# Mutations in an antibody Fv against a Roseobacteraceae DUF2218 domain-containing protein

Target, the DUF2218 domain-containing protein: MFTSTAKFTTQRASGYLQQLCKHFAHKIEVQFDATSGLITFPFGQCVLAAEDGVLEFTVSGETQADLTQTRRVIASHFERFAFREHPKLDWQPVVSA

Starting Fv, numbered sequentially along each chain: VH: EVQLQQSGPELVRPGASMKISCKASGYTFTDYDMNWVKQSHGKNLEWIGLIYPLSGYTSYNQKFKGKATLTVDKSSSTAYMELLSLTSEDSAVYYCARLREPSRGGEEGLYWGQGTTLTVSS VL: QAVVTQESALTTSPGETVTLTCRSSTGAVEDDDFINWVQEKPDHLFTGLIGGTSNRAPGVPARFSGSLIGDKAALTITGAQTEDEAIYFCALVDVFDWVFGGGTKLTVL

Every structure and binding outcome described here was computed, not measured.

1. VH p.Ser55Asp/VH p.Tyr57Leu/VL p.Asp31Asn scored far below its parent, the starting Fv. In the parent's CDR-H2, Ser55 hydrogen-bonded to target Gln69 and Tyr57 lay against target Pro42, Phe43 and Gln69, while VL Asp31 only grazed target Arg80. The mutant could not be placed reliably. Losing the aromatic ring may have hurt, but no mutation was tested alone.

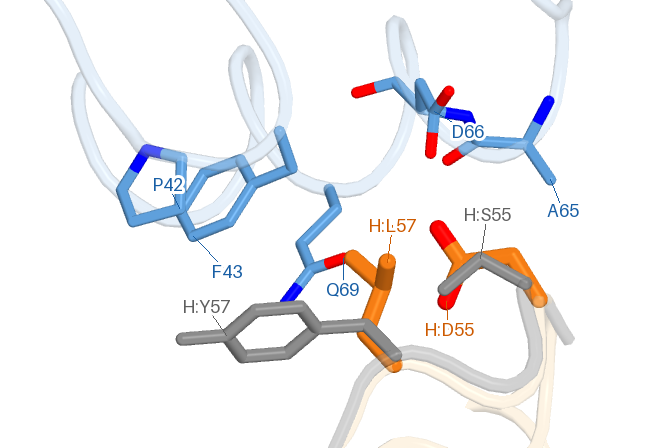
VH p.Tyr57Leu/VH p.Ser55Asp laid onto the parent's pose, with old side chains gray, new ones orange, and target residues including Pro42, Phe43 and Gln69 blue. In every panel, a dashed line is a polar contact in that particular model; only those that persist from model to model count as bonds in the text.

2. VH p.Tyr52Arg/VH p.Leu54Glu was predicted to be highly damaging. In CDR-H2, Tyr52 had rested against target Gln69 and Arg72, and Leu54 against target Ala65 and Thr68. No dependable binding mode emerged, possibly because this helical face suited uncharged packing partners better than two new charges.

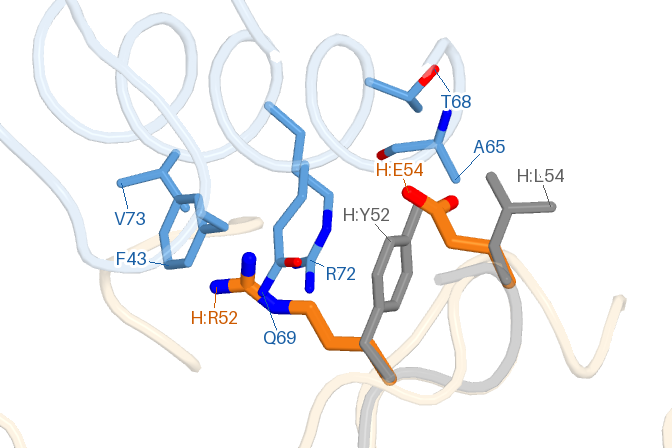
VH p.Tyr52Arg/VH p.Leu54Glu laid onto the parent's pose, near target Ala65, Thr68, Gln69 and Arg72.

3. VH p.Tyr52Met/VH p.Tyr57Phe/VL p.Asp32Arg scored above the parent and replaced it. In a shifted pose, VH Met52 kept target Gln69 and exchanged Arg72 for the hydrophobic Phe43 and Val73. VH Phe57 retained target Pro42 and Phe43, and VL Arg32 in CDR-L1 stayed against target Phe81. Flexible methionine may have fitted the nonpolar patch better, although its contribution was not isolated.

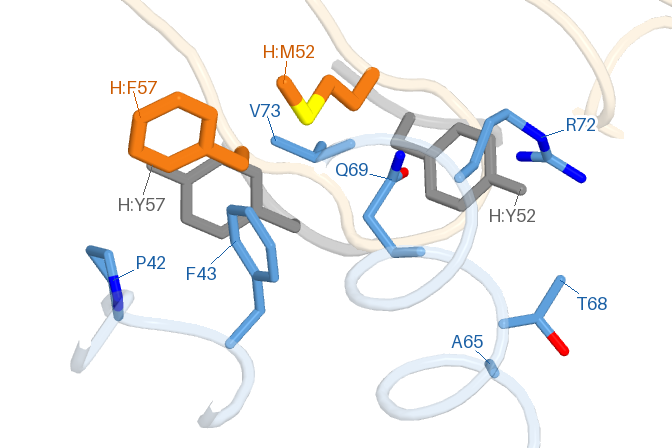
VH p.Tyr52Met/VH p.Tyr57Phe beside target Pro42, Phe43, Gln69, Arg72 and Val73.

4. The prediction for VH p.Met52Tyr/VL p.Arg32Ser/VL p.Val95Ile was deleterious. The restored VH tyrosine missed target Val73, while VL Ser32 still met target Phe81. In CDR-L3, Ile95 gained target His26 but lacked valine's contact with target His23 and its backbone hydrogen bond to His77. Losses in either chain could have been responsible.

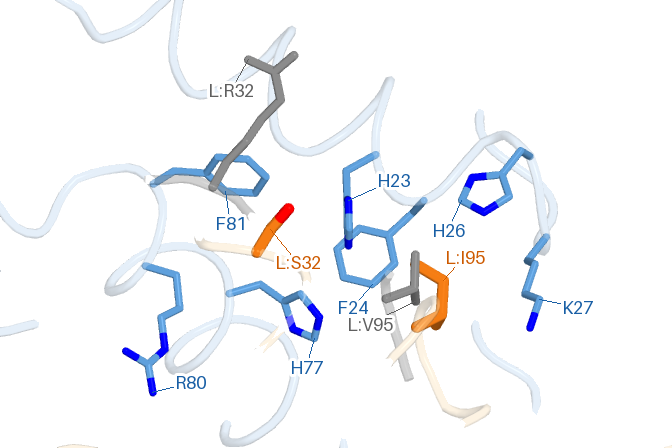
VL p.Val95Ile/VL p.Arg32Ser with target His23, Phe24, His26, Lys27, His77 and Phe81.

5. With VH p.Ser55Lys alone, the design scored below the parent. Serine had touched and hydrogen-bonded to target Gln69, whereas lysine formed a salt bridge with target Asp66. The ion pair apparently did not compensate, suggesting that a shorter polar side chain fitted better beside this helix.

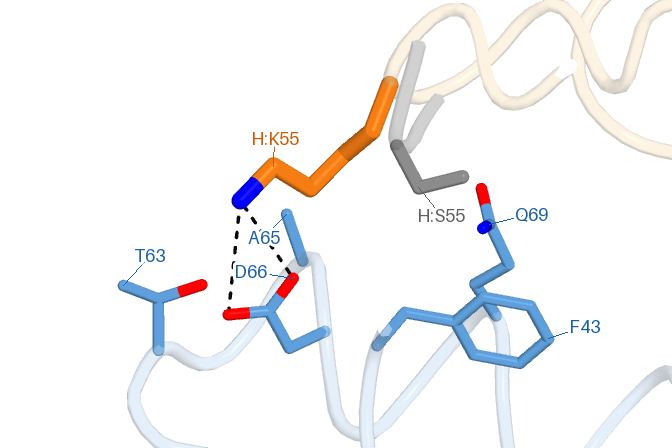
VH p.Ser55Lys near target Ala65, Asp66 and Gln69.

6. VH p.Phe57Leu/VL p.Ser54Phe was predicted to be strongly deleterious. VH Phe57 had covered target Pro42 and Phe43, and Ser54 in CDR-L2 had only brushed target Phe83. The mutant's position on the target was uncertain. Leucine at VH 57 again accompanied a large drop, though the added VL bulk could also have contributed.

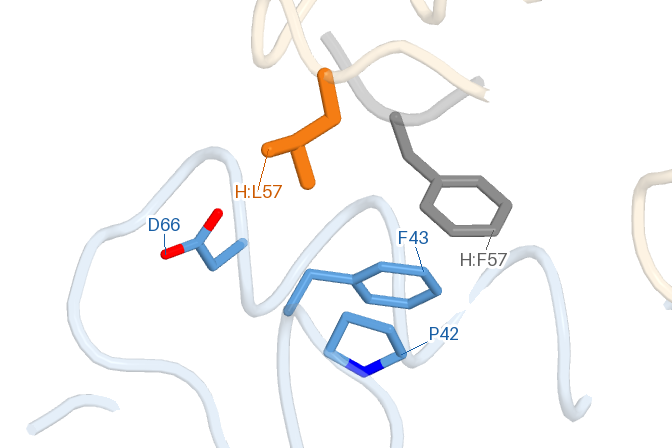
VH p.Phe57Leu with target Pro42, Phe43 and Asp66.

7. VL p.Ser54Ala/VL p.Val95Arg scored far below the parent. VL Val95 had nestled among target His23, Phe24 and Lys27, its backbone bonded to His77. The Fv now adopted a different pose, in which Arg95 merely skimmed target His26 and Glu29 and Ala54 made no lasting contact. A long, charged side chain probably fitted poorly in valine's place.

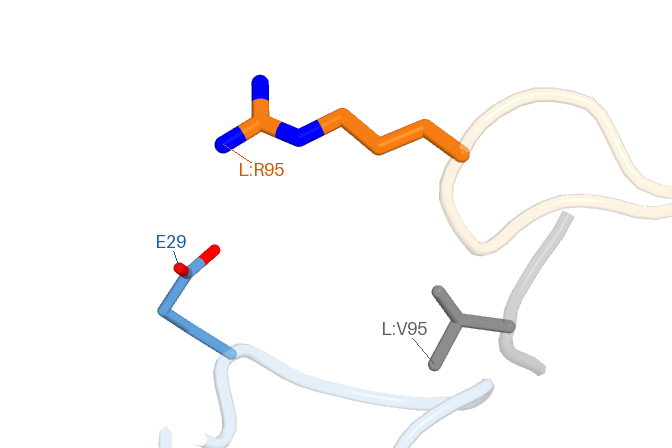
VL p.Val95Arg near target Glu29, with the parent laid onto the new pose.

8. VH p.Met52Leu/VH p.Phe57His/VL p.Gly52Met was predicted to be severely damaging. VH Leu52 lost target Val73 and VH His57 lost target Pro42, and in the shifted pose VH Ser55 parted from target Gln69. VL Met52 reached target Arg80 and VL Phe34 made additional contacts, but these gains seemingly did not offset the loosening of CDR-H2.

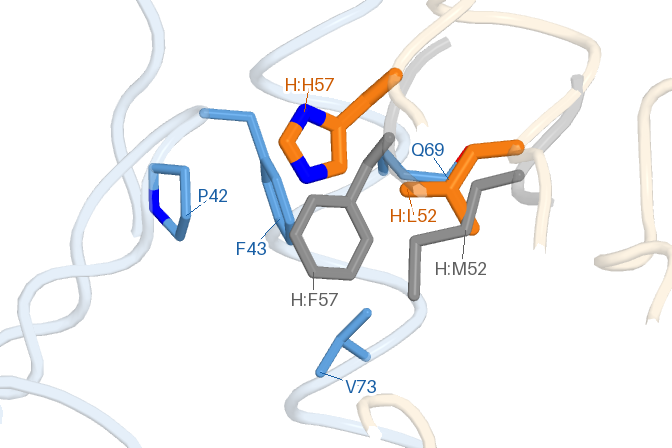
VH p.Met52Leu/VH p.Phe57His beside target Pro42, Phe43, Gln69 and Val73.

9. The single mutation VL p.Phe96Leu scored below the parent. This CDR-L3 phenylalanine had pressed against target Ile28, Val73 and His77, whereas leucine only grazed Ile28 and Phe43. The pose moved, adding a salt bridge from VL Asp94 to target Lys27 but breaking the hydrogen bond from VH Ser55 to target Gln69. The ring likely filled space that leucine could not.

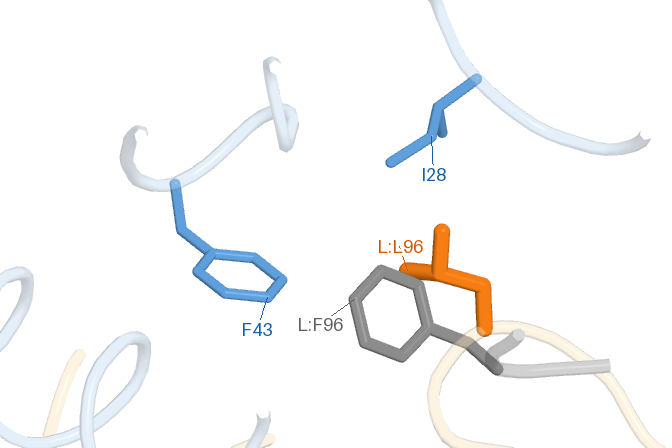
VL p.Phe96Leu near target Ile28 and Phe43, with the parent laid onto the new pose.

10. For VH p.Phe57His/VL p.Phe34Tyr/VL p.Asp97Tyr, the prediction was strongly deleterious. VH His57 gave up target Pro42 while gaining a hydrogen bond to target Asp66. VL Tyr34 stayed against target Arg80, and VL Tyr97 replaced the salt bridge to target Lys27 with simple packing. The pose also shifted. Both the smaller, more polar VH ring and the lost charge pairing were plausible causes.

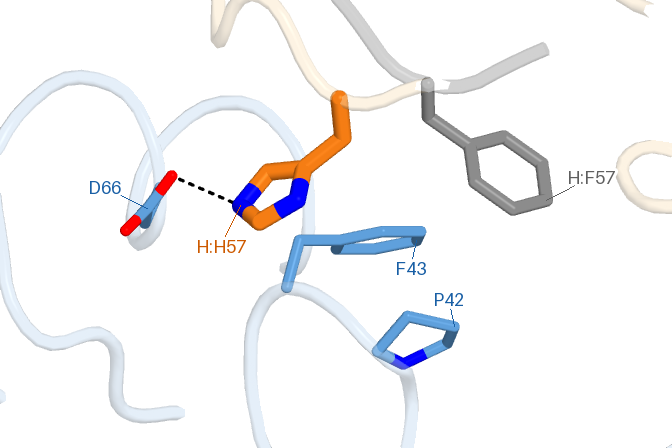
VH p.Phe57His with target Pro42, Phe43 and Asp66.

11. VH p.Ser55Asn/VH p.Phe57Trp was predicted to be beneficial, and this design became the parent. Asn55 lay against target Ala65 and Gln69 and hydrogen-bonded to Asp66 instead of Gln69, while Trp57 kept target Pro42 and Phe43. Elsewhere, VH Asp33 gained a hydrogen bond to target Gln69 and VL Asp94 a salt bridge to target Lys27, although VH Met52 left target Val73. The neutral amide, the broader ring or both may have helped.

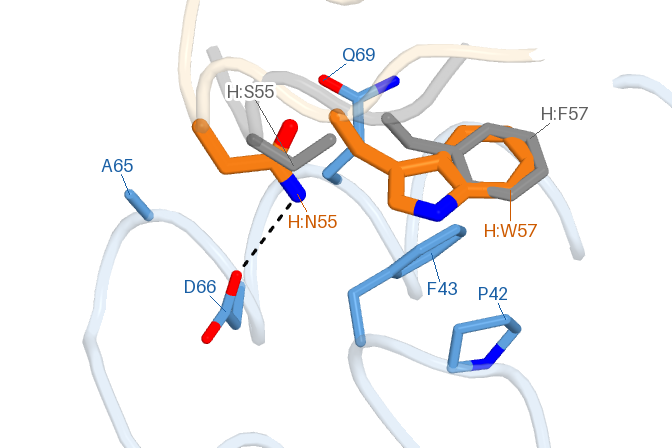
VH p.Ser55Asn/VH p.Phe57Trp beside target Pro42, Phe43, Ala65, Asp66 and Gln69.

12. VH p.Thr30Asn/VH p.Leu54Arg scored far below the new parent. The backbone of Thr30 in CDR-H1 had hydrogen-bonded to target Arg72, and VH Leu54 had covered target Ala65 and Thr68. The mutant complex could not be modelled with confidence. As in design 2, a charge at VH 54 was a likely but unisolated cause.

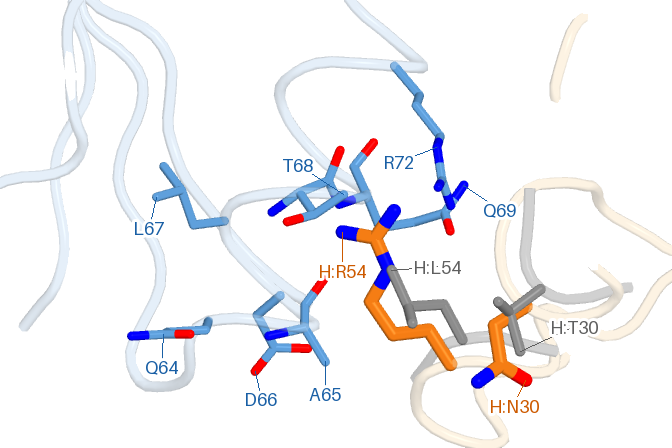
VH p.Leu54Arg/VH p.Thr30Asn laid onto the parent's pose, near target Ala65, Thr68 and Arg72.

13. VH p.Asp31Gly/VL p.Val95Ala/VL p.Asp97Gly was predicted to be very damaging. The glycines removed the carboxylates that paired VH Asp31 with target Arg72 and VL Asp97 with target Lys27. Alanine trimmed the side chain that had met target His23, Phe24 and Lys27. No reliable placement remained, perhaps because several anchors went at once.

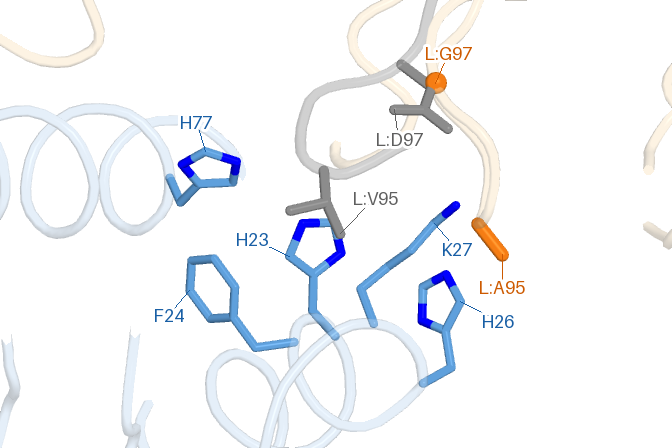
VL p.Val95Ala/VL p.Asp97Gly laid onto the parent's pose, near target His23, Phe24, Lys27 and His77.

14. On its own, VH p.Met52Leu scored below the parent. Leucine touched target Phe43 and Gln69 just as methionine had, so its own contacts did not explain the drop. VH Asp33 lost its hydrogen bond to target Gln69, hinting that the branched side chain disturbed the local geometry.

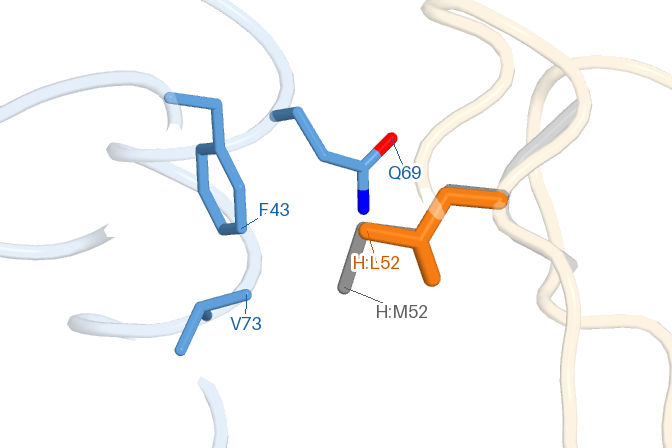
VH p.Met52Leu with target Phe43, Gln69 and Val73.

15. VL p.Val29Glu was predicted to be advantageous and was kept. Neither residue at this CDR-L1 position made stable contact with the target, so the effect was presumably indirect. As the pose shifted, VH Glu108 formed a salt bridge with target Arg80, VL Glu30 met target His23, and VH Asn55 settled against target Asp66. In exchange, VL Arg32, Asp94 and Val95 let go of target Phe81, His26 and His23, respectively.

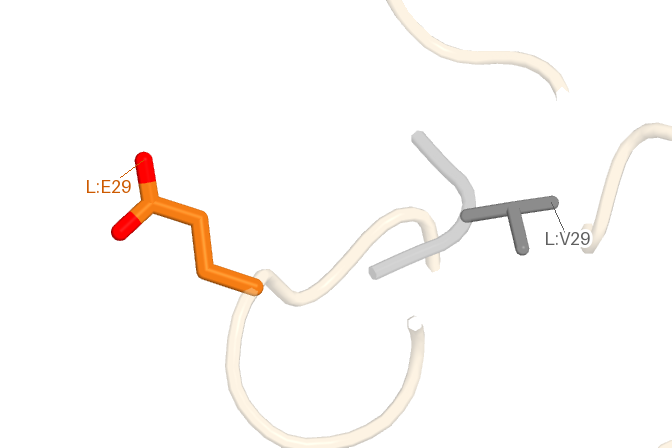
VL p.Val29Glu, with the parent laid onto the new pose and no target residue close enough to draw.

Design 15 was the best overall, scoring far above the starting Fv with a confidently predicted interface. It carried VH p.Tyr52Met/VH p.Ser55Asn/VH p.Tyr57Trp/VL p.Val29Glu/VL p.Asp32Arg.

Final Fv: VH: EVQLQQSGPELVRPGASMKISCKASGYTFTDYDMNWVKQSHGKNLEWIGLIMPLNGWTSYNQKFKGKATLTVDKSSSTAYMELLSLTSEDSAVYYCARLREPSRGGEEGLYWGQGTTLTVSS VL: QAVVTQESALTTSPGETVTLTCRSSTGAEEDRDFINWVQEKPDHLFTGLIGGTSNRAPGVPARFSGSLIGDKAALTITGAQTEDEAIYFCALVDVFDWVFGGGTKLTVL

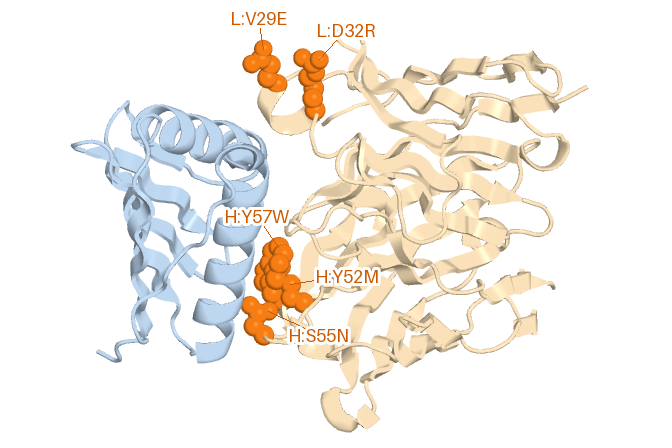
The final complex, with the target pale blue, the Fv pale orange and side chains that differ from the start as orange spheres.

Against this target, the predictions favored an uncharged CDR-H2 surface. This meant a large aromatic ring at VH 57 over target Pro42 and Phe43, and methionine at VH 52 against target Phe43 and Gln69. Beside them sat leucine at VH 54, on target Ala65 and Thr68, and a compact polar residue at VH 55, near target Asp66 and Gln69. In CDR-L3 they favored valine at VL 95, finally beside target Val73 and His77, and phenylalanine at VL 96, among target Phe24, Ile28, Phe41 and Phe43.

Around this core, the best model paired acidic residues with the target's basic ones: VH Asp31 with Arg72, VH Glu108 with Arg80 and VL Asp97 with Lys27. Glutamate at VL 29 was favored without any steady contact of its own. Single mutations argued against leucine at VH 52 or VL 96 and lysine at VH 55. Combined mutations argued, less directly, against leucine or histidine at VH 57, charge at VH 54, replacing VL Val95, and removing the salt-bridging aspartates.